# Mutating a minibinder against a DUF3168 protein

An arginine, long and positively charged, stands on a strand of the target, a DUF3168 domain-containing protein from Weeksellaceae. The surrounding site mixes aromatic side chains with polar loops, and its partner here is a helical minibinder of 91 residues. All structures and binding outcomes below are computed predictions, with nothing measured experimentally.

Target sequence: MYDIFDATEMLYKALDIPEVTNAISGELCNGGRPLNSQKEDIVVNTITITTSFKPQLATSNINIHVKDIEVGNPNTKRLKEISRIVRKVFESNQFLGKSVYISDLGILQEQEQKEHYINLRIQWRIYDTKEN

Starting binder sequence: SNDDDGEKIKLTEDDKEKINDKFTKAEEKYEKKFGWGKDKSKKAKKAYKLLNRLTELLFKIFEAVLDGKEASIKDVEEFYKVLKKVEKLVQ

Here is the predicted structure of the unmutated complex.
Amino acid sequence: MYDIFDATEMLYKALDIPEVTNAISGELCNGGRPLNSQKEDIVVNTITITTSFKPQLATSNINIHVKDIEVGNPNTKRLKEISRIVRKVFESNQFLGKSVYISDLGILQEQEQKEHYINLRIQWRIYDTKEN
Amino acid sequence: SNDDDGEKIKLTEDDKEKINDKFTKAEEKYEKKFGWGKDKSKKAKKAYKLLNRLTELLFKIFEAVLDGKEASIKDVEEFYKVLKKVEKLVQ
């Protein structure tokens, strides 16, 4: 049985590839961002994981942060480009050899940081694979 | 209760296990037959779209249940309808 930290680690490792990390000016972050970041960052975390049956069902977030073009105006071009690169990790609606469902929860504003972020919600299945 | 809202159902543990097992078996057959994008035929593309819809329905059902709520009867019925279509394609 995996916990939320295991699930987040799995997601982090899958995104920690040149195609993703080279596409952003900042960092791929496991749960937290550098303080006062002015860069394009990707933050991953896990909200819930089932413990009562197998395979486990996990709900995780991938948040893509980009500074505004100007106050209140999201950089929709960069948000779009980065989100599409991230989505390629899950092409064919697959993650770790199994089905995944991706919800785009929209573009959200962080006024204090003068940025917007996209929340990609990833709903995925975790098989206990000791031989893998 | 049966008092006009007929849109909700409380799933037993056996119901949840059955839904999860049915999905898992359909997913395994899809993977074996089409290989997650290796087969680019029209049949494979149709099966892919249906499996994606089935995955969406699986998580809609289980999100409600994990929140301690009753599942949508519509979602459960649609899950089984889509499941039957996927099963036919992955035979």

Each variant is built on, and compared with, the reference, meaning the best design so far. The first reference is the starting binder, which the calculation cannot place reliably on the target.

## Variant 1: phenylalanine 59 to arginine

Mutating phenylalanine 59 to arginine in the binder's second helix is predicted to weaken binding. An aromatic ring gives way to a flexible, charged chain. Neither design has a dependable binding geometry, so contacts cannot explain the result.

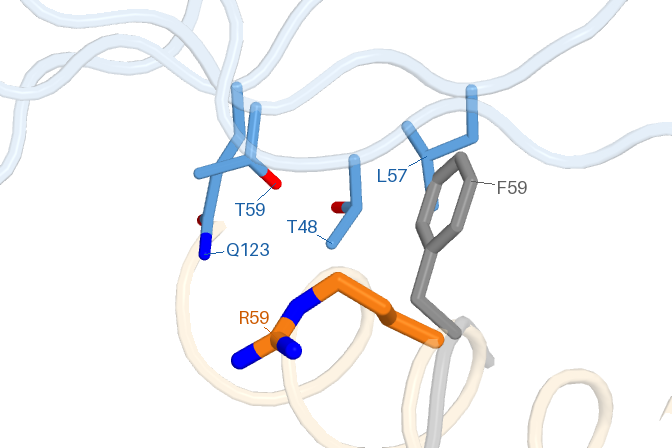
Phenylalanine 59 (gray) to arginine (orange), with the old binder overlaid on the new pose and target Thr48, Leu57, Thr59 and Gln123 in blue. Only one of the repeated predictions is pictured each time, with dashes for its possible hydrogen bonds; some don't hold up in repeat predictions, and the text doesn't count them.

## Variant 2: asparagine 20 to tryptophan

Asparagine 20 to tryptophan, in the first helix, is disfavored by the calculation. A small amide becomes a bulky ring system, but the binder's placement stays uncertain and no particular contact can be blamed.

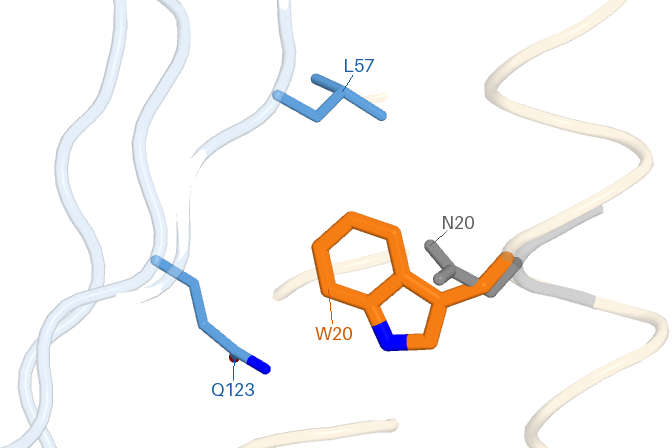
Asparagine 20 to tryptophan near target Leu57 and Gln123, with the old binder overlaid on the new pose.

## Variant 3: glutamate 56 to glutamine

With glutamate 56 to glutamine in the second helix, predicted affinity is higher. The binder now adopts a well-defined position, where its Gln56 lies against target Tyr101 and hydrogen-bonds to it. A neutral amide may be easier to shield from water than a carboxylate, though without a reliable earlier pose this is tentative. The variant becomes the reference.

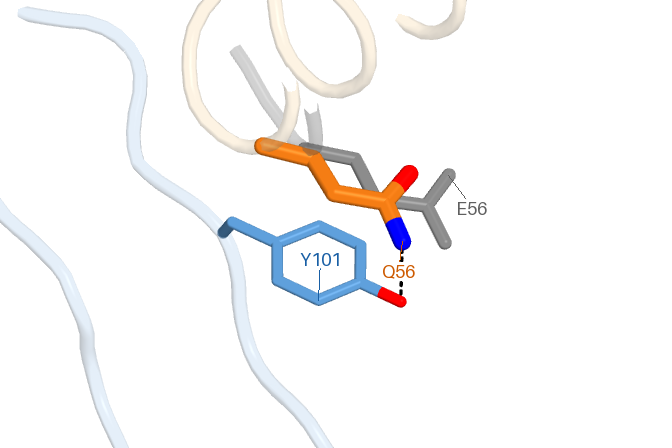
Glutamate 56 to glutamine beside target Tyr101.

## Variant 4: glutamate 27 to isoleucine

Changing glutamate 27 to isoleucine in the first helix is predicted to impair binding severely. The binder's Glu27 forms a salt bridge with target Arg125 and hydrogen-bonds to both the side chain and backbone of target Ser99. Isoleucine can make none of these bonds, and the complex loses its defined arrangement, suggesting that the carboxylate anchors it.

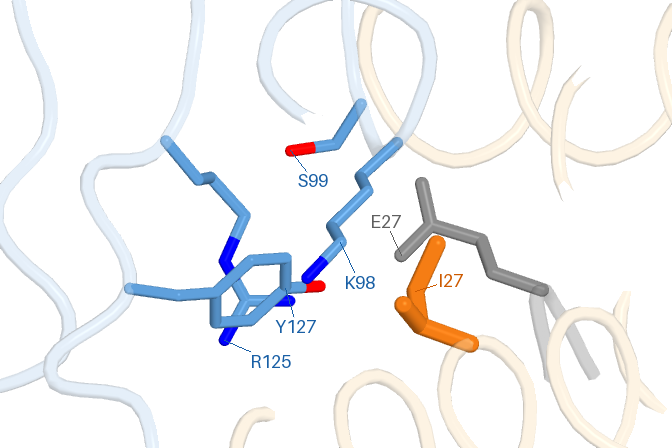
Glutamate 27 to isoleucine among target Lys98, Ser99, Arg125 and Tyr127.

## Variant 5: asparagine 52 to leucine

Predicted affinity is lower for asparagine 52 to leucine in the second helix. Either side chain only grazes target Ser99, Val100 and Tyr101, so the direct contacts explain little. One helical turn away, however, binder Thr55 loses its packing against target Val100, which may contribute.

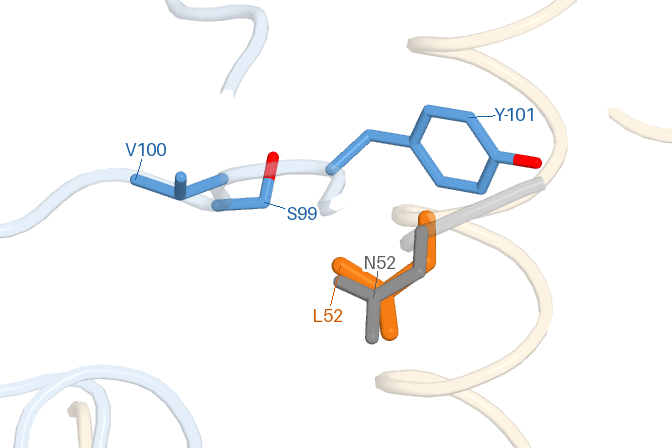
Asparagine 52 to leucine opposite target Ser99, Val100 and Tyr101.

## Variant 6: glutamate 17 to glutamine

Glutamate 17 to glutamine, in the first helix, is favored by the calculation. The glutamate has no lasting partner, whereas the glutamine hydrogen-bonds to the backbone of target Lys54. An amide can donate hydrogen bonds as well as accept them, which may suit this loop. Binder Asn20 also gains a hydrogen bond to the backbone of target Pro55, and binder Tyr48 settles against target Asn93. The mutation is carried forward.

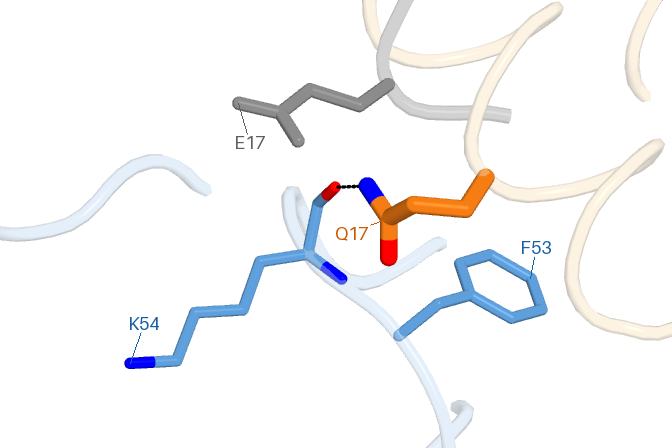
Glutamate 17 to glutamine beside target Phe53 and Lys54.

## Variant 7: lysine 16 to valine

Mutating lysine 16 to valine in the first helix is predicted to strengthen binding. Both residues rest against target Phe53, but a compact, uncharged side chain is plausibly the better partner for that ring. Binder Phe62 also picks up a contact with target Thr50. Val16 joins the reference.

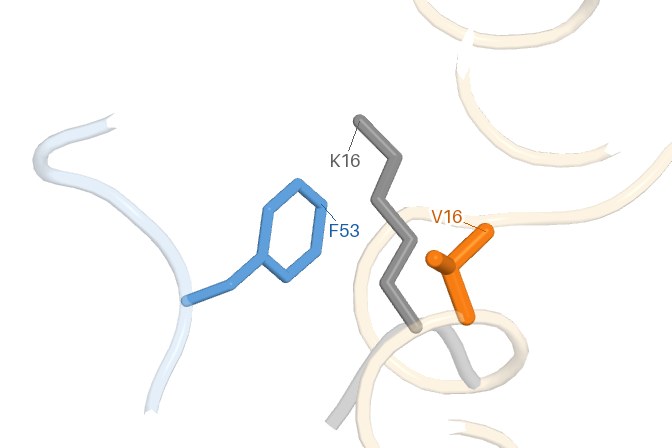
Lysine 16 to valine next to target Phe53.

## Variant 8: phenylalanine 59 to glutamate, phenylalanine 62 to tryptophan

With phenylalanine 59 to glutamate and phenylalanine 62 to tryptophan, both in the second helix, predicted affinity is much lower. Binder Phe59 covers the target strand residues Leu57, Ala58, Gln123 and Trp124. Glutamate trades that packing for hydrogen bonds to target Thr59 and Gln123. At binder position 62, tryptophan keeps contact with target Thr50 and Phe53, leaves Leu57, reaches Ile49 and hydrogen-bonds to Ser52.

The first helix also rearranges, gaining some packing but losing hydrogen bonds to target Arg125 and Ser99. New polar bonds seem poor compensation for the lost nonpolar cover, although the two mutations cannot be judged separately.

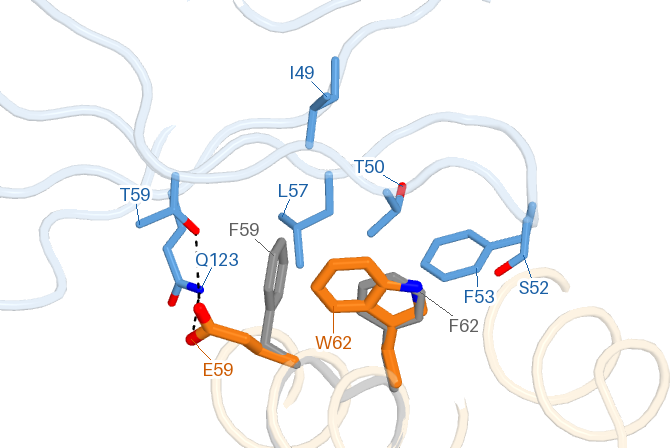
Phenylalanine 59 to glutamate and phenylalanine 62 to tryptophan near target Ile49, Ser52, Phe53, Leu57, Thr59 and Gln123, with the old binder overlaid on the new pose.

## Variant 9: tryptophan 36 to proline, tyrosine 48 to proline

Together, tryptophan 36 to proline in a binder loop and tyrosine 48 to proline in the second helix are predicted to impair binding. The tryptophan lies on target Gly97 and Lys98 and hydrogen-bonds to the Gly97 backbone. The tyrosine lies on target Asn93 and Ser99 and bonds to the backbone of target Phe90.

The prolines retain only a glancing contact with Asn93, and a new salt bridge from binder Glu31 to target Lys98 does not make up the difference. Either lost ring could matter, as could proline's tendency to disrupt helices.

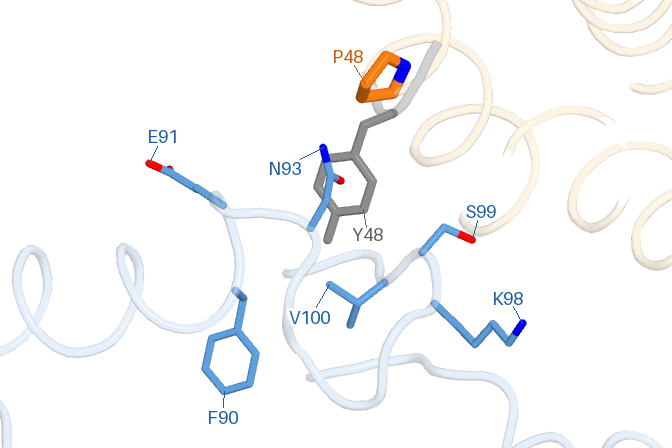
Tyrosine 48 to proline near target Phe90, Asn93, Lys98 and Ser99.

## Variant 10: glycine 37 to tyrosine, phenylalanine 59 to asparagine

Glycine 37 to tyrosine, paired with phenylalanine 59 to asparagine, is strongly disfavored by the calculation. In the reference, the binder's loop glycine skims target Ser92 and Asn93 while its Phe59 covers the target strands. The variant has no reliable placement. Crowding in the loop, loss of the ring at position 59, or both may be responsible.

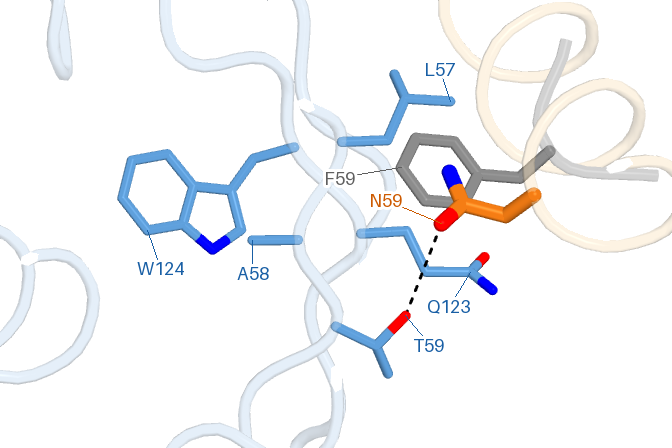
Phenylalanine 59 to asparagine with target Leu57, Ala58, Thr59, Gln123 and Trp124.

## Variant 11: threonine 24 to serine, glutamine 56 to arginine

Combining threonine 24 to serine in the first helix with glutamine 56 to arginine leaves predicted affinity about the same. Serine preserves threonine's hydrogen bond to target Arg125 and its packing against target Tyr127. The new arginine still leans on target Tyr101 but lacks the hydrogen bond. Added contacts, from binder Asn20 to target Pro55 and from the binder's Gly37 backbone to target Asn93, may offset this. Neither mutation is kept.

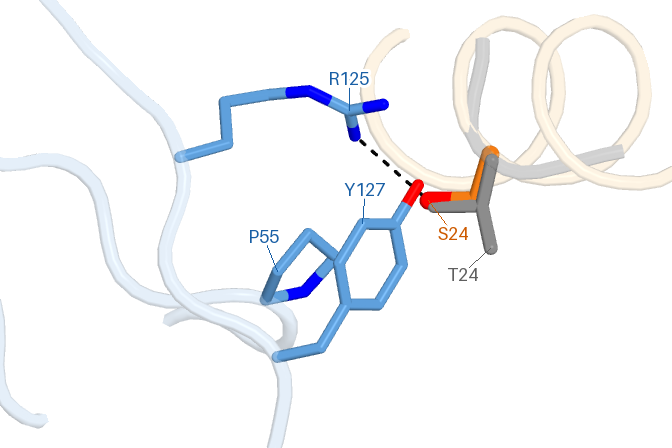
Threonine 24 to serine near target Pro55, Arg125 and Tyr127.

## Variant 12: threonine 24 to serine

On its own, threonine 24 to serine makes little difference to predicted binding. Contacts with target Arg125 and Tyr127 persist, and binder Asn20 again meets target Pro55. Threonine's methyl group therefore looks dispensable, and the previous variant's Arg56 appears roughly neutral too. The reference stands.

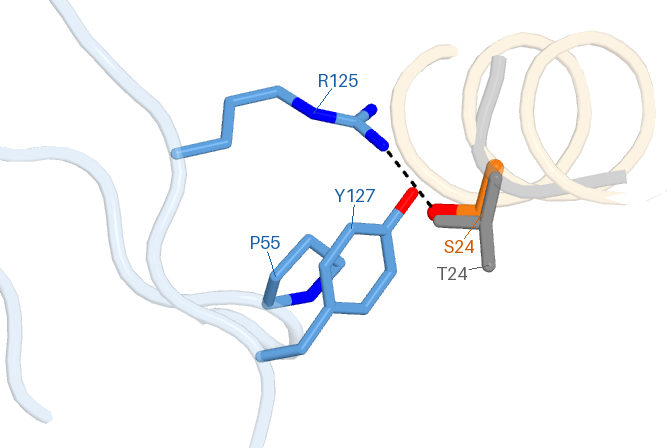
Threonine 24 to serine alone, with target Pro55, Arg125 and Tyr127.

## Variant 13: asparagine 52 to leucine

On the current reference, asparagine 52 to leucine is predicted to weaken binding greatly. Binder Asn52 now sits against target Val100 and hydrogen-bonds to its backbone. Leucine packs along target Ser99, Val100 and Tyr101 but cannot supply that bond. Binder Thr55 also loses contact with Val100, and binder Glu63 loses its hydrogen bond to target Gln123. The penalty may exceed that in variant 5 because there is now more to lose.

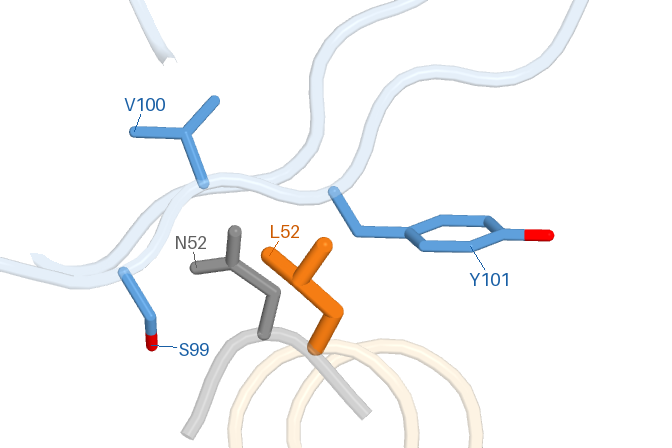
Asparagine 52 to leucine alongside target Ser99, Val100 and Tyr101.

## Variant 14: glycine 37 to leucine, glutamate 63 to threonine

Glycine 37 to leucine in the loop, with glutamate 63 to threonine in the second helix, lowers predicted affinity. The leucine packs against target Asn93, while the shorter threonine gives up glutamate's hydrogen bond to target Gln123. The cost could come from that missing bond or from losing glycine's backbone freedom.

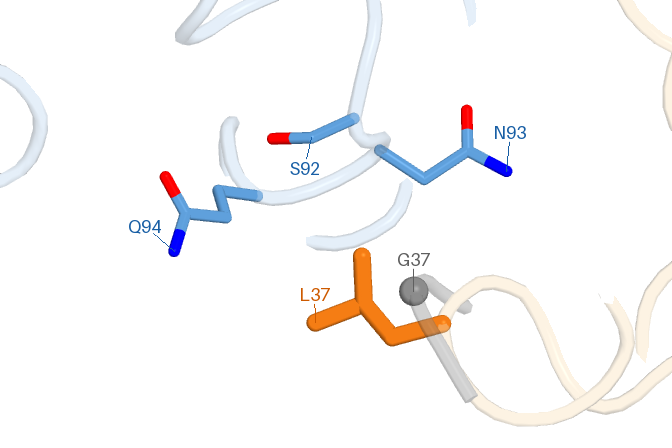
Glycine 37 to leucine beside target Ser92, Asn93 and Gln94.

## Variant 15: phenylalanine 23 to leucine, glutamine 56 to glutamate

Phenylalanine 23 to leucine in the first helix and glutamine 56 to glutamate are jointly predicted to improve binding. Leucine rests on target Arg125 as the ring does, and glutamate keeps both the packing and the hydrogen bond with target Tyr101. Elsewhere, binder Asn20 gains contact with target Pro55, and binder Tyr48 bonds to the backbone of target Lys98.

Neither mutation can be credited alone. Because position 56 returns to its starting residue, glutamine's earlier advantage may depend on context or be outweighed here. Both mutations enter the reference.

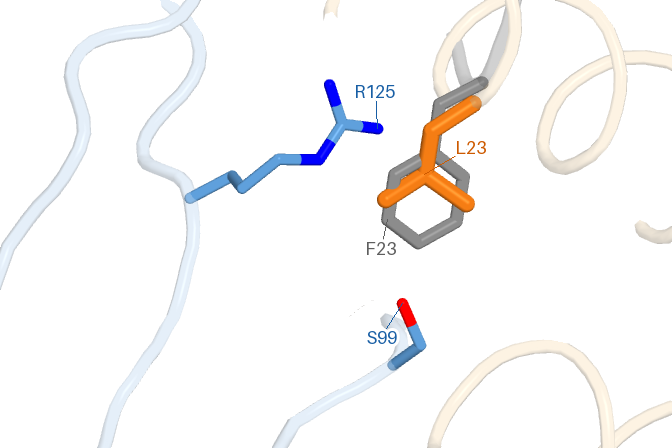
Phenylalanine 23 to leucine near target Ser99 and Arg125.

## Variant 16: leucine 23 to valine, phenylalanine 59 to isoleucine

For leucine 23 to valine with phenylalanine 59 to isoleucine, predicted affinity is far lower. Valine still touches target Arg125, but isoleucine reaches only target Gln123, losing Leu57, Ala58 and Trp124. This suggests that hydrophobicity cannot replace the ring's reach, although valine may share the cost, and both new residues are less suited to helices. The reference is unchanged.

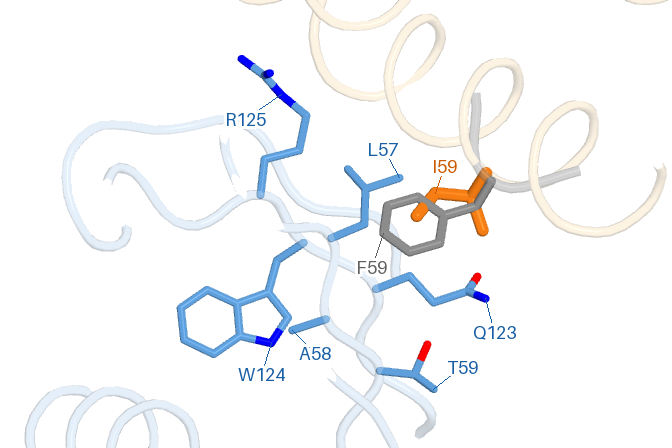
Phenylalanine 59 to isoleucine with target Leu57, Ala58, Gln123, Trp124 and Arg125.

## The resulting design

Variant 15 is the best overall, with much higher predicted affinity than the start. Its net mutations are lysine 16 to valine, glutamate 17 to glutamine and phenylalanine 23 to leucine.

Final binder sequence: SNDDDGEKIKLTEDDVQKINDKLTKAEEKYEKKFGWGKDKSKKAKKAYKLLNRLTELLFKIFEAVLDGKEASIKDVEEFYKVLKKVEKLVQ

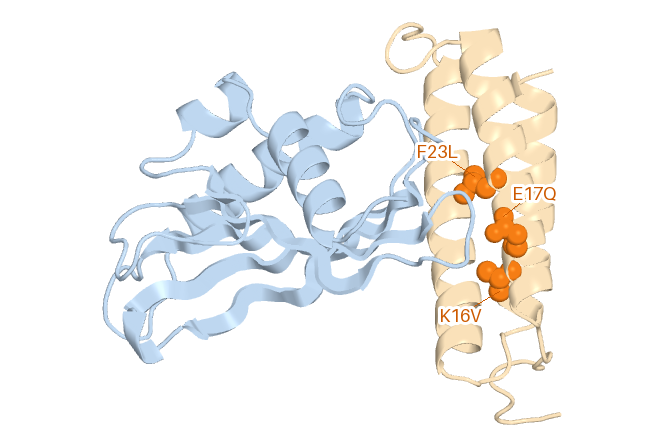
The whole final complex, with the target in pale blue, the binder in pale orange and side chains that differ from the start as orange spheres.

## What this target wants from a binder

Around target Arg125, the predictions favor a binder with glutamate at position 27 for the salt bridge, a small hydroxyl-bearing residue at 24 and a nonpolar one such as leucine at 23. Along the target's loops, they favor amides at binder positions 17, 20 and 52 that hydrogen-bond to backbone, with binder Trp36 and Tyr48 adding both backbone bonds and packing.

Nonpolar contact is favored at binder Phe59, which spans target Leu57, Ala58, Gln123 and Trp124, and at binder Val16, which shares target Phe53 with binder Phe62. Binder position 56 seems more permissive, accepting long polar side chains against target Tyr101.

The calculations argue against hydrophobic replacements for the binder's Asn20, Glu27 and Asn52. Every variant that replaces Phe59 is also disfavored, as are those with prolines at 36 and 48 or a bulky residue at 37, though most of that evidence comes from paired mutations.